The most distinctive residue of this site is a serine, the one that normally bears the phosphopantetheine arm of the target, a bacterial acyl carrier protein. A helical minibinder was mutated stepwise against the surface around it. The structures and binding effects described here, however plausible, were computed and not measured.

Target sequence: MSDIVPKIRQFIFDNFLFDAGEEDLGNDDSFLEQGVIDSTGVLELVEWLEETFDIKVEDEELVPENLDSVNLLARFITGKTS

Starting binder sequence: PPLPELLRARRRSISPRRALALVRYHLYEVDRMIARGATPETLRARREALEYIAELEREIAAQ

Structure prediction before any mutation:
């Protein structure tokens, strides 16, 4: 699982932050607080995670504690793929 | 589009339990927006999310 963080960042910039620079998103920044990913975007994010990392995100796991920043996502994916 | 409408459109590809989890995530987002300043649009979004949650909970209970 090399480069989980770069893959997540690329997806976010490609789909949600079109005119942003790298410094406009910190890895601990909340997606909801910053308005980067709304709840519709969470649906797209989860589908992309499942396809890209070959994991299943359980219904109980669809919570901000797992999904609401680059670092939270990376930790979540690492836990699902080990 | 509002998340409940999107989930209804994708109904056959998303289980009621998954839709419920996603609408609850959406409700959390809407409530944070309302805390920063309620608008008619955010209050409507909250009402629609709660209505869809009730619909999904009935659907799950019927299984």
């Amino acid at each position: 699982m090399s480069d989980i963080v770069p893959k997540i960042r690329q997806f976010i910039f490609d789909n949600f932050l079109f005119d942003a620079g790298e410094e406009d998103l910190g890895n601990d920044d909340s997606f909801l607080e910053q308005g980067v990913i709304d709840s519709t975007g969470v649906l797209e994010l989860v589908e992309w995670l499942e396809e890209t990392f070959d994991i299943k995100v359980e219904d109980e796991e669809l919570v901000p504690e797992n999904l609401d920043s680059v670092n939270l996502l990376a930790r979540f994916i690492t836990g699902k793929t080990s | 589009p509002p998340l409940p409408e999107l989930l209804r459109a994708r109904r056959r590809s998303i289980s009621p339990r998954r839709a419920l989890a996603l609408v609850r995530y959406h409700l959390y987002e809407v409530d944070r927006m309302i805390a920063r300043g309620a608008t008619p649009e955010t209050l409507r979004a909250r009402r629609e999310a709660l209505e869809y949650i009730a619909e999904l909970e009935r659907e799950i209970a019927a299984q």

In the starting model, the binder's helix 2 lay across target Ser39 and a hydrophobic patch including Val42, Leu43 and Leu62, bordered by acidic residues. Helix 1 met target Ser39, Thr40 and Glu47. Each step was compared with the parent sequence, meaning the leading design at that point.

## Step 1: p.Arg18Glu

One would expect the p.Arg18Glu variant to bind the target more weakly than the parent sequence. In helix 2, Arg18 had formed salt bridges with target Glu50 and Asp59, hydrogen-bonded to the Val57 backbone and touched Leu62, despite the like charge of nearby Lys56. Glutamate only grazed target Asp59 and was presumably ill suited to these acidic neighbors. Arg18 was retained.

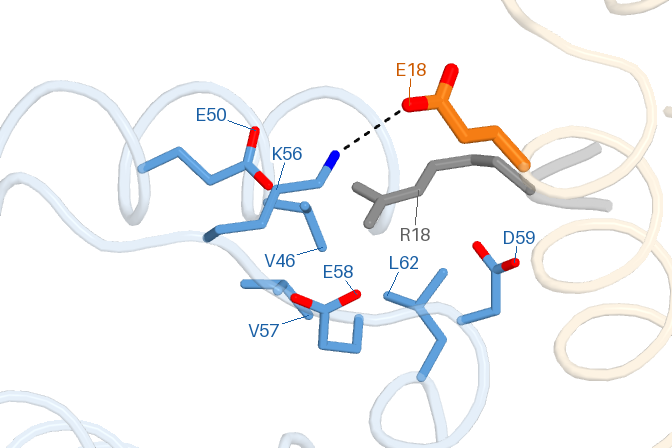
The p.Arg18Glu site, with the old side chain in gray, the new one in orange and target residues, including Glu50, Val57 and Asp59, in blue. Each close-up shows one of several predicted models, with close polar atoms joined by dashes; the text goes by what most predictions agree on, which may be fewer bonds.

## Step 2: p.Glu29Asn

Following p.Glu29Asn, the target was predicted to be bound about as well as by the parent sequence. Glu29, in helix 2, had touched target Leu32 and Asp38 and hydrogen-bonded to both the side chain and backbone of Ser39. The shorter asparagine kept only the Leu32 contact. Removing a negative charge beside target Asp38 may have offset the lost bonds. The mutation was not adopted.

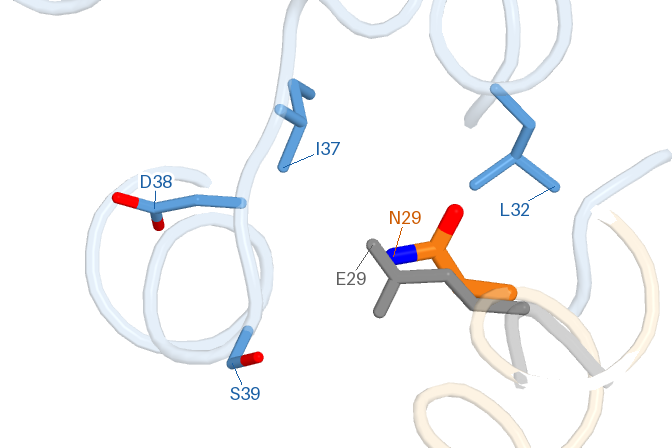
The p.Glu29Asn site with target Leu32, Asp38 and Ser39.

## Step 3: p.Arg10Gln and p.Tyr28Met

Introducing p.Arg10Gln and p.Tyr28Met left predicted binding essentially intact. In helix 1, position 10 exchanged a salt bridge to target Glu47 for a marginal contact with Leu43. In helix 2, Met28 kept the tyrosine's contact with target Pro64 but not with Leu32, and binder Ala21 lost touch with target Asp59. Unless the mutations compensated for each other, neither original side chain seemed essential. The parent sequence stood.

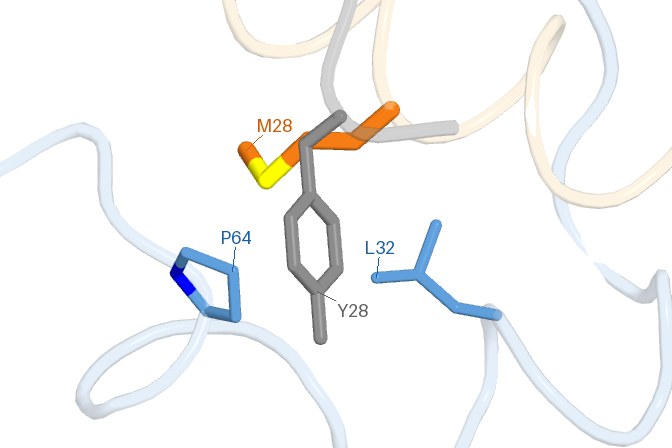
The p.Tyr28Met site with target Leu32 and Pro64.

## Step 4: p.Leu6Val and p.Leu22Phe

Versus the parent sequence, the variant with p.Leu6Val and p.Leu22Phe was predicted to be the stronger binder. In helix 2, Leu22 had rested against target Leu43 and Leu62, and phenylalanine also reached Val42 and Val46. In helix 1, Leu6 had lain against target Thr40, whereas valine only brushed Thr40 and Leu43. Binder Arg36 gained a salt bridge to target Glu33. Fuller coverage of the hydrophobic patch was a plausible cause, although neither mutation was tested alone. Both were carried forward.

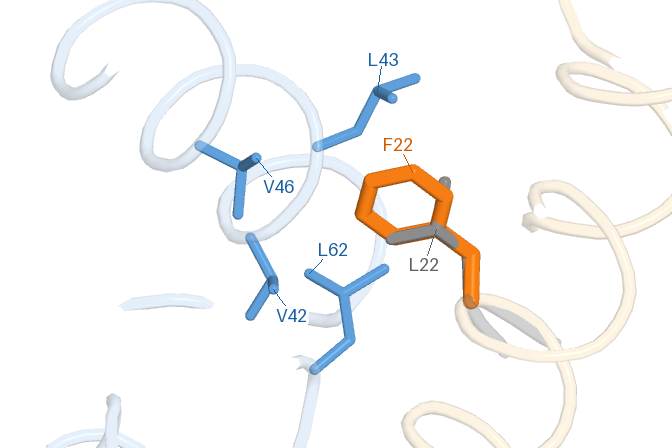
The p.Leu22Phe site with target Val42, Leu43, Val46 and Leu62.

## Step 5: p.Leu3Phe

In the model, p.Leu3Phe rendered the binder stickier toward the target. Both side chains, near the start of helix 1, lay against target Ser39 and Thr40, while binder Tyr28 lost its contact with target Leu32. The contacts did not explain the gain, though the broader ring may have covered the same surface more fully. Phe3 joined the parent sequence.

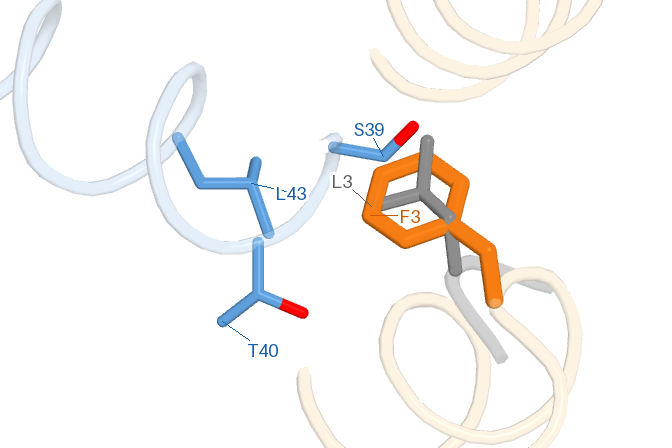
The p.Leu3Phe site with target Ser39, Thr40 and Leu43.

## Step 6: p.Arg18Trp

For the modelled complex, p.Arg18Trp was a strongly affinity-reducing change. Tryptophan kept the hydrogen bond to the target's Val57 backbone and touched Leu43, Asp59 and Leu62, but the salt bridges to Glu50 and Asp59 were gone. Binder Tyr28 regained target Leu32, while binder Phe22 lost target Val46. Aromatic bulk apparently could not replace the charge and may have disturbed the neighboring packing. Arg18 stayed.

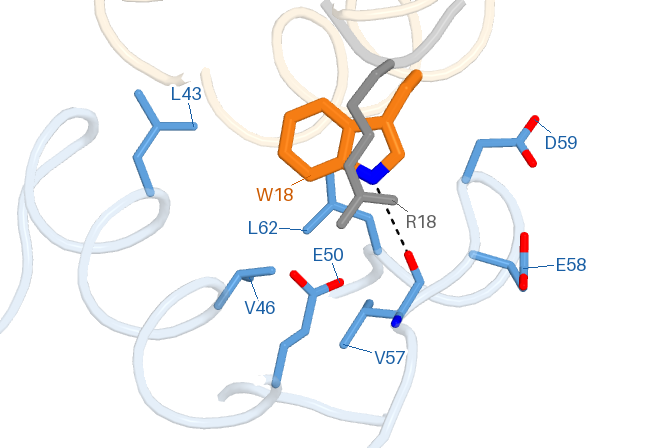
The p.Arg18Trp site with target Leu43, Glu50, Val57, Asp59 and Leu62.

## Step 7: p.Arg32Thr

One would expect the p.Arg32Thr variant to bind about as tightly as the parent sequence. Arg32, in helix 2, had touched target Leu32 and formed a salt bridge with Glu33, whereas threonine simply rested against Glu33. Binder Arg36 gained a hydrogen bond to the backbone of that target glutamate, perhaps making up the difference. The mutation was not kept.

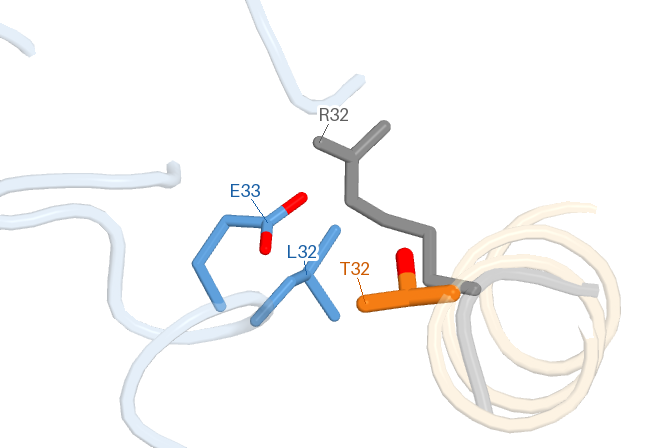
The p.Arg32Thr site with target Leu32 and Glu33.

## Step 8: p.Phe22Pro

Following p.Phe22Pro, the target was predicted to be bound far worse than by the parent sequence. The variant could not be placed reliably, so its contacts were unknown. Proline removed the ring that had covered target Val42, Leu43, Val46 and Leu62 and, lacking a backbone amide hydrogen, probably distorted helix 2 as well. Phe22 was retained.

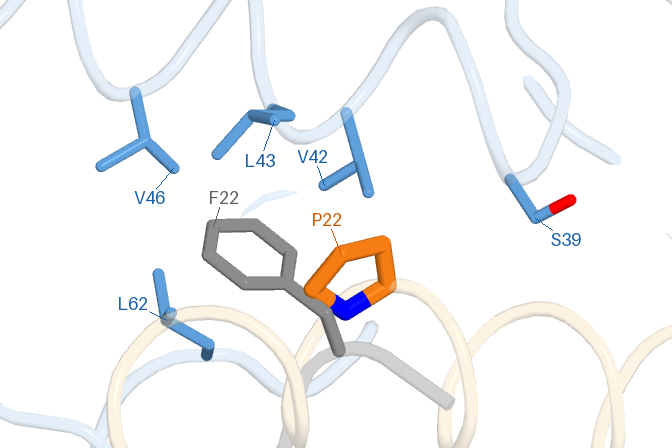
The p.Phe22Pro site with target Val42, Leu43, Val46 and Leu62.

## Step 9: p.Arg10Lys and p.Phe22Leu

Introducing p.Arg10Lys and p.Phe22Leu lowered predicted binding. Lys10 still touched target Leu43 but lacked the arginine's salt bridge to Glu47. Leu22 kept only target Leu62, giving up Val42, Leu43 and Val46, while binder Arg18 gained contact with target Leu62. Because losing the Glu47 bridge had been tolerated in step 3, the smaller side chain at position 22 was the likelier cause, though it was not isolated. Neither mutation was kept.

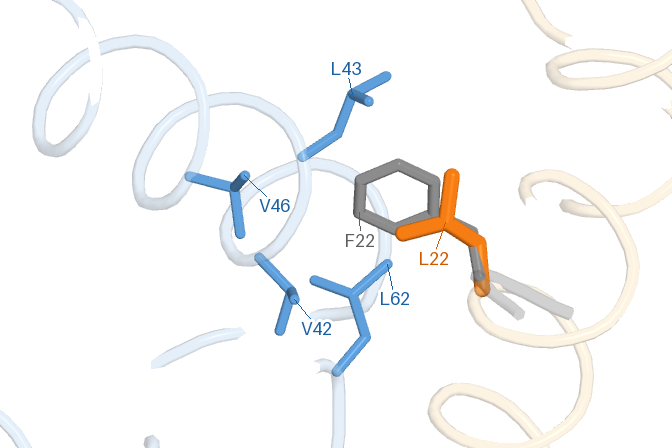
The p.Phe22Leu site with target Val42, Leu43, Val46 and Leu62.

## Step 10: p.Ile14Leu and p.Ala21Ile

Versus the parent sequence, the variant with p.Ile14Leu and p.Ala21Ile was predicted to be much the weaker binder, and no dependable binding geometry emerged. Ile14, in the connecting loop, had only skimmed target Leu43, while Ala21, in helix 2, had sat against target Asp59 and Leu62. A branched side chain may have been too large there, but an altered loop could also have been responsible. The parent sequence was unchanged.

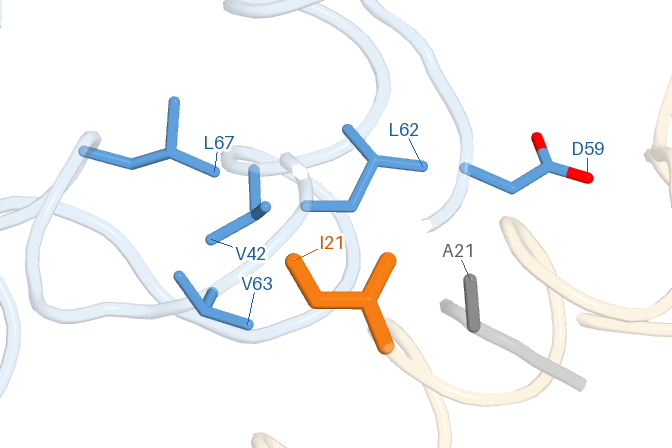
The p.Ala21Ile site with target Asp59, Leu62 and Val63.

## Step 11: p.Arg18His

In the model, p.Arg18His rendered the binder far less sticky toward the target. Histidine touched and hydrogen-bonded to target Asp59, but formed neither the salt bridges nor the bond to the Val57 backbone. Shorter and mostly uncharged, it probably could not span target Glu50 and Asp59. The contacts did not explain why histidine and tryptophan fared worse than glutamate had. Arg18 was kept.

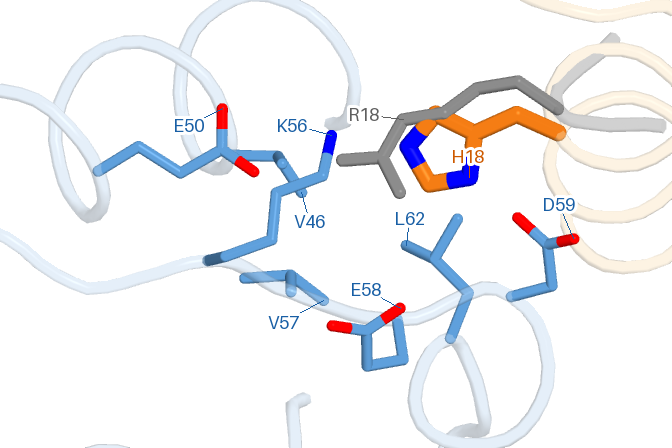
The p.Arg18His site with target Glu50, Val57 and Asp59.

## Step 12: p.Ala21Gly and p.Phe22Asn

For the modelled complex, p.Ala21Gly with p.Phe22Asn was a strongly affinity-reducing change. Gly21 made only faint contact with target Asp59 and Leu62. Asn22 hydrogen-bonded to the target's Ser39 backbone and touched Leu43, but left Val42, Val46 and Leu62. Binder Arg10 lost its salt bridge, while binder Arg18 and Tyr28 picked up target Leu43 and Val63, respectively. Lost hydrophobic packing and a helix loosened by glycine could both have contributed. The pair was discarded.

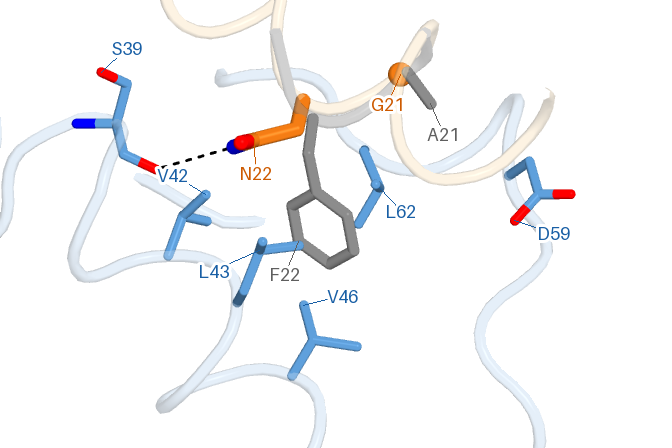
The p.Ala21Gly and p.Phe22Asn sites with target Ser39, Leu43, Asp59 and Leu62.

## Step 13: p.Pro16Ala

One would expect the p.Pro16Ala variant to bind the target more tightly than the parent sequence. Neither side chain, at the beginning of helix 2, made lasting contact with the target. Binder Tyr28 regained target Leu32, and binder Glu29 lost touch with target Asp38. These shifts offered no clear explanation, but alanine may have subtly changed how the helix was positioned. Ala16 was carried forward.

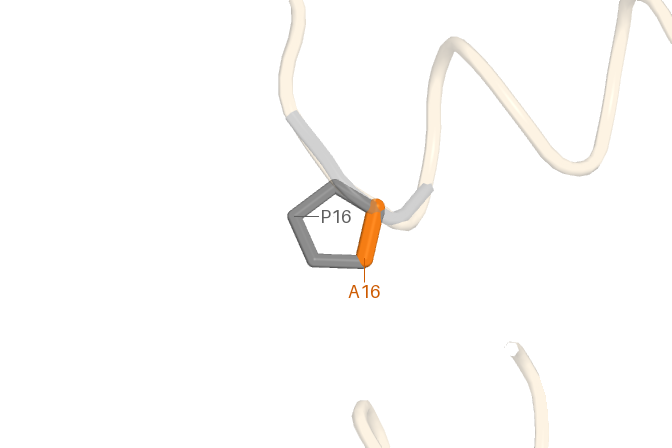
The p.Pro16Ala site, with no target residue near enough to be drawn.

## Step 14: p.Glu29Leu

Following p.Glu29Leu, the target was predicted to be bound about as well as by the parent sequence. Leucine kept the contact with target Leu32 and replaced the hydrogen bond to Ser39 with simple packing. As with asparagine in step 2, the result suggested that glutamate offered little net benefit here. The mutation was not adopted.

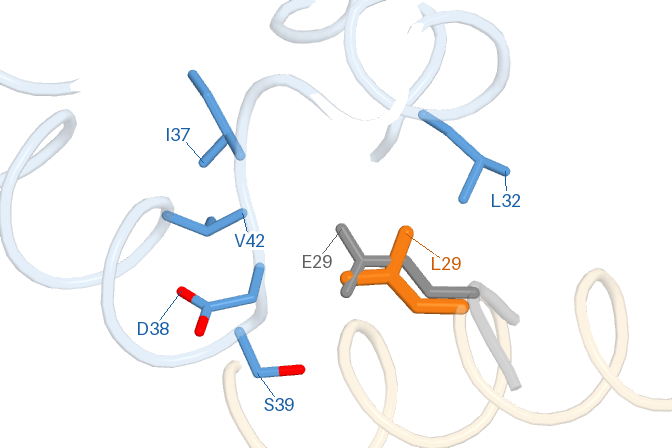
The p.Glu29Leu site with target Leu32, Asp38 and Ser39.

## Step 15: p.Ser13Glu and p.Glu29Arg

Introducing p.Ser13Glu and p.Glu29Arg raised predicted binding. Position 13, at the end of helix 1, had no stable target contact before or after. Arg29 preserved the contact with target Leu32 and the hydrogen bond to Ser39, and added contact with Asp38 and a hydrogen bond to the Ile37 backbone. A long, positive hydrogen-bond donor plausibly suited this acidic loop, although an indirect contribution from Glu13 could not be excluded. Both mutations entered the parent sequence.

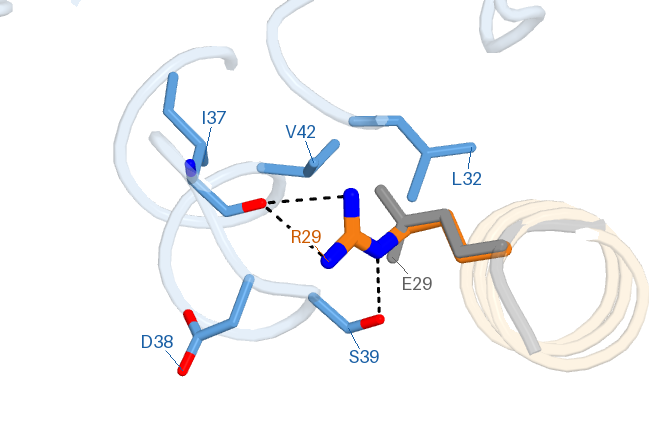
The p.Glu29Arg site with target Leu32, Ile37, Asp38 and Ser39.

## Step 16: p.Phe22Asp

Versus the parent sequence, the p.Phe22Asp variant was predicted to be by far the weaker binder, and its position on the target was uncertain. Aspartate replaced the ring facing target Val42, Leu43, Val46 and Leu62 with a short, charged group, which would be costly to bury against a hydrophobic patch ringed by acids. Phe22 remained.

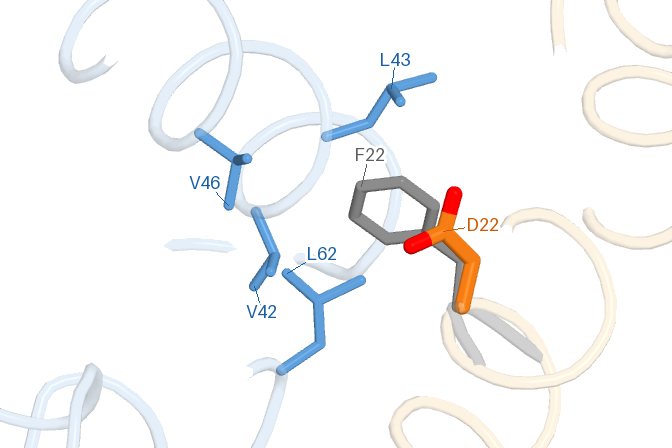
The p.Phe22Asp site, overlaid on the parent sequence's pose, with target Val42, Leu43, Val46 and Leu62.

## Step 17: p.Arg10Pro and p.Arg17Trp

In the model, p.Arg10Pro with p.Arg17Trp rendered the binder far less sticky, and no trustworthy arrangement of the complex was found. Arg10 had paired with target Glu47, and Arg17, early in helix 2, had lightly touched target Asp59. Proline may have disrupted helix 1, and the pair also removed positive charge facing an acidic surface. Their effects could not be separated, and neither was kept.

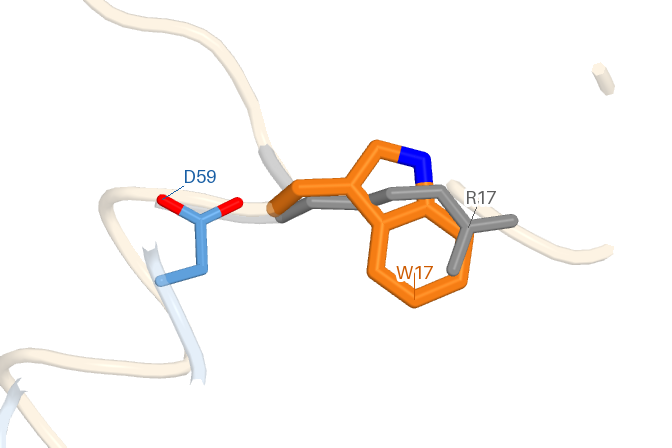
The p.Arg17Trp site, overlaid on the parent sequence's pose, with target Asp59.

## Step 18: p.Val6Ala and p.Arg29Lys

For the modelled complex, p.Val6Ala with p.Arg29Lys was a strongly affinity-reducing change. Ala6 still grazed target Thr40 but no longer Leu43. Lys29 kept only target Leu32, losing Asp38 and the hydrogen bonds to Ile37 and Ser39, so charge alone evidently did not reproduce the arginine's contacts. Yet asparagine had been tolerated with equally sparse contacts in an earlier background, and Ala6 may have shared responsibility for so large a drop. Both mutations were discarded.

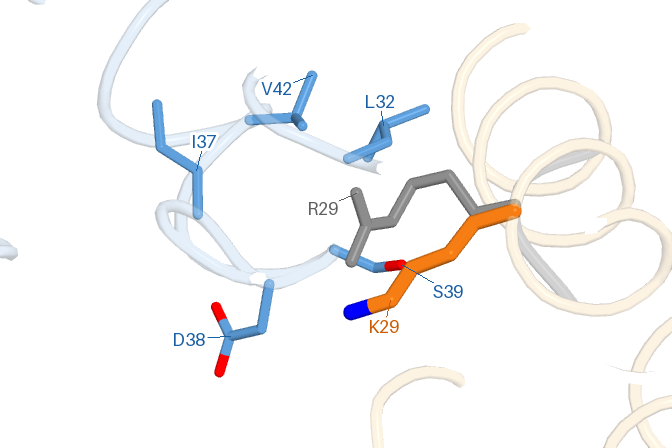
The p.Arg29Lys site with target Leu32, Ile37, Asp38 and Ser39.

## The final design and the target's preferences

The best design overall came from step 15 and carried p.Leu3Phe, p.Leu6Val, p.Ser13Glu, p.Pro16Ala, p.Leu22Phe and p.Glu29Arg. It was predicted to bind far better than the starting design, with a confidently modelled interface.

Final binder sequence: PPFPEVLRARRREISARRALAFVRYHLYRVDRMIARGATPETLRARREALEYIAELEREIAAQ

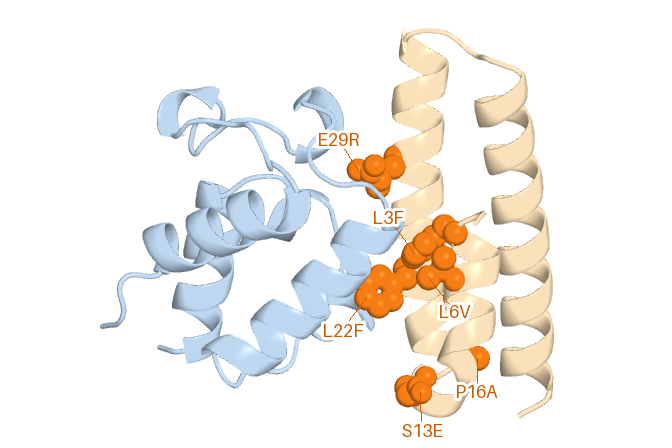
The whole final complex, with the target in pale blue, the binder in pale orange and side chains that differ from the start as orange spheres.

The predictions favored a hydrophobic center flanked by arginines. Binder position 22 did best with phenylalanine, covering target Val42, Leu43, Val46 and Leu62. Position 18 called for arginine, which joined target Glu50, Asp59 and the Val57 backbone, and all three replacements lowered predicted binding. Binder Tyr25, against target Val42, Leu62, Val63, Pro64 and Leu67, and binder His26, hydrogen-bonded to target Ser39, also carried the interface but were never varied.

Around target Ser39, the predictions favored phenylalanine at binder position 3 and arginine at 29, the latter adopted together with Glu13. Alanine was preferred to proline at 16, away from the interface. Alanine also appeared to suit position 21, although its replacements were tested only in pairs. Binder positions 28 and 32 tolerated the substitutions tried, as did position 10 with glutamine.

The predictions argued against smaller, polar or acidic side chains at binder position 22, acidic or aromatic ones at 18, and proline inside either helix. They also cautioned against treating lysine as equivalent to arginine, since it failed to reproduce the polar contacts at both 10 and 29.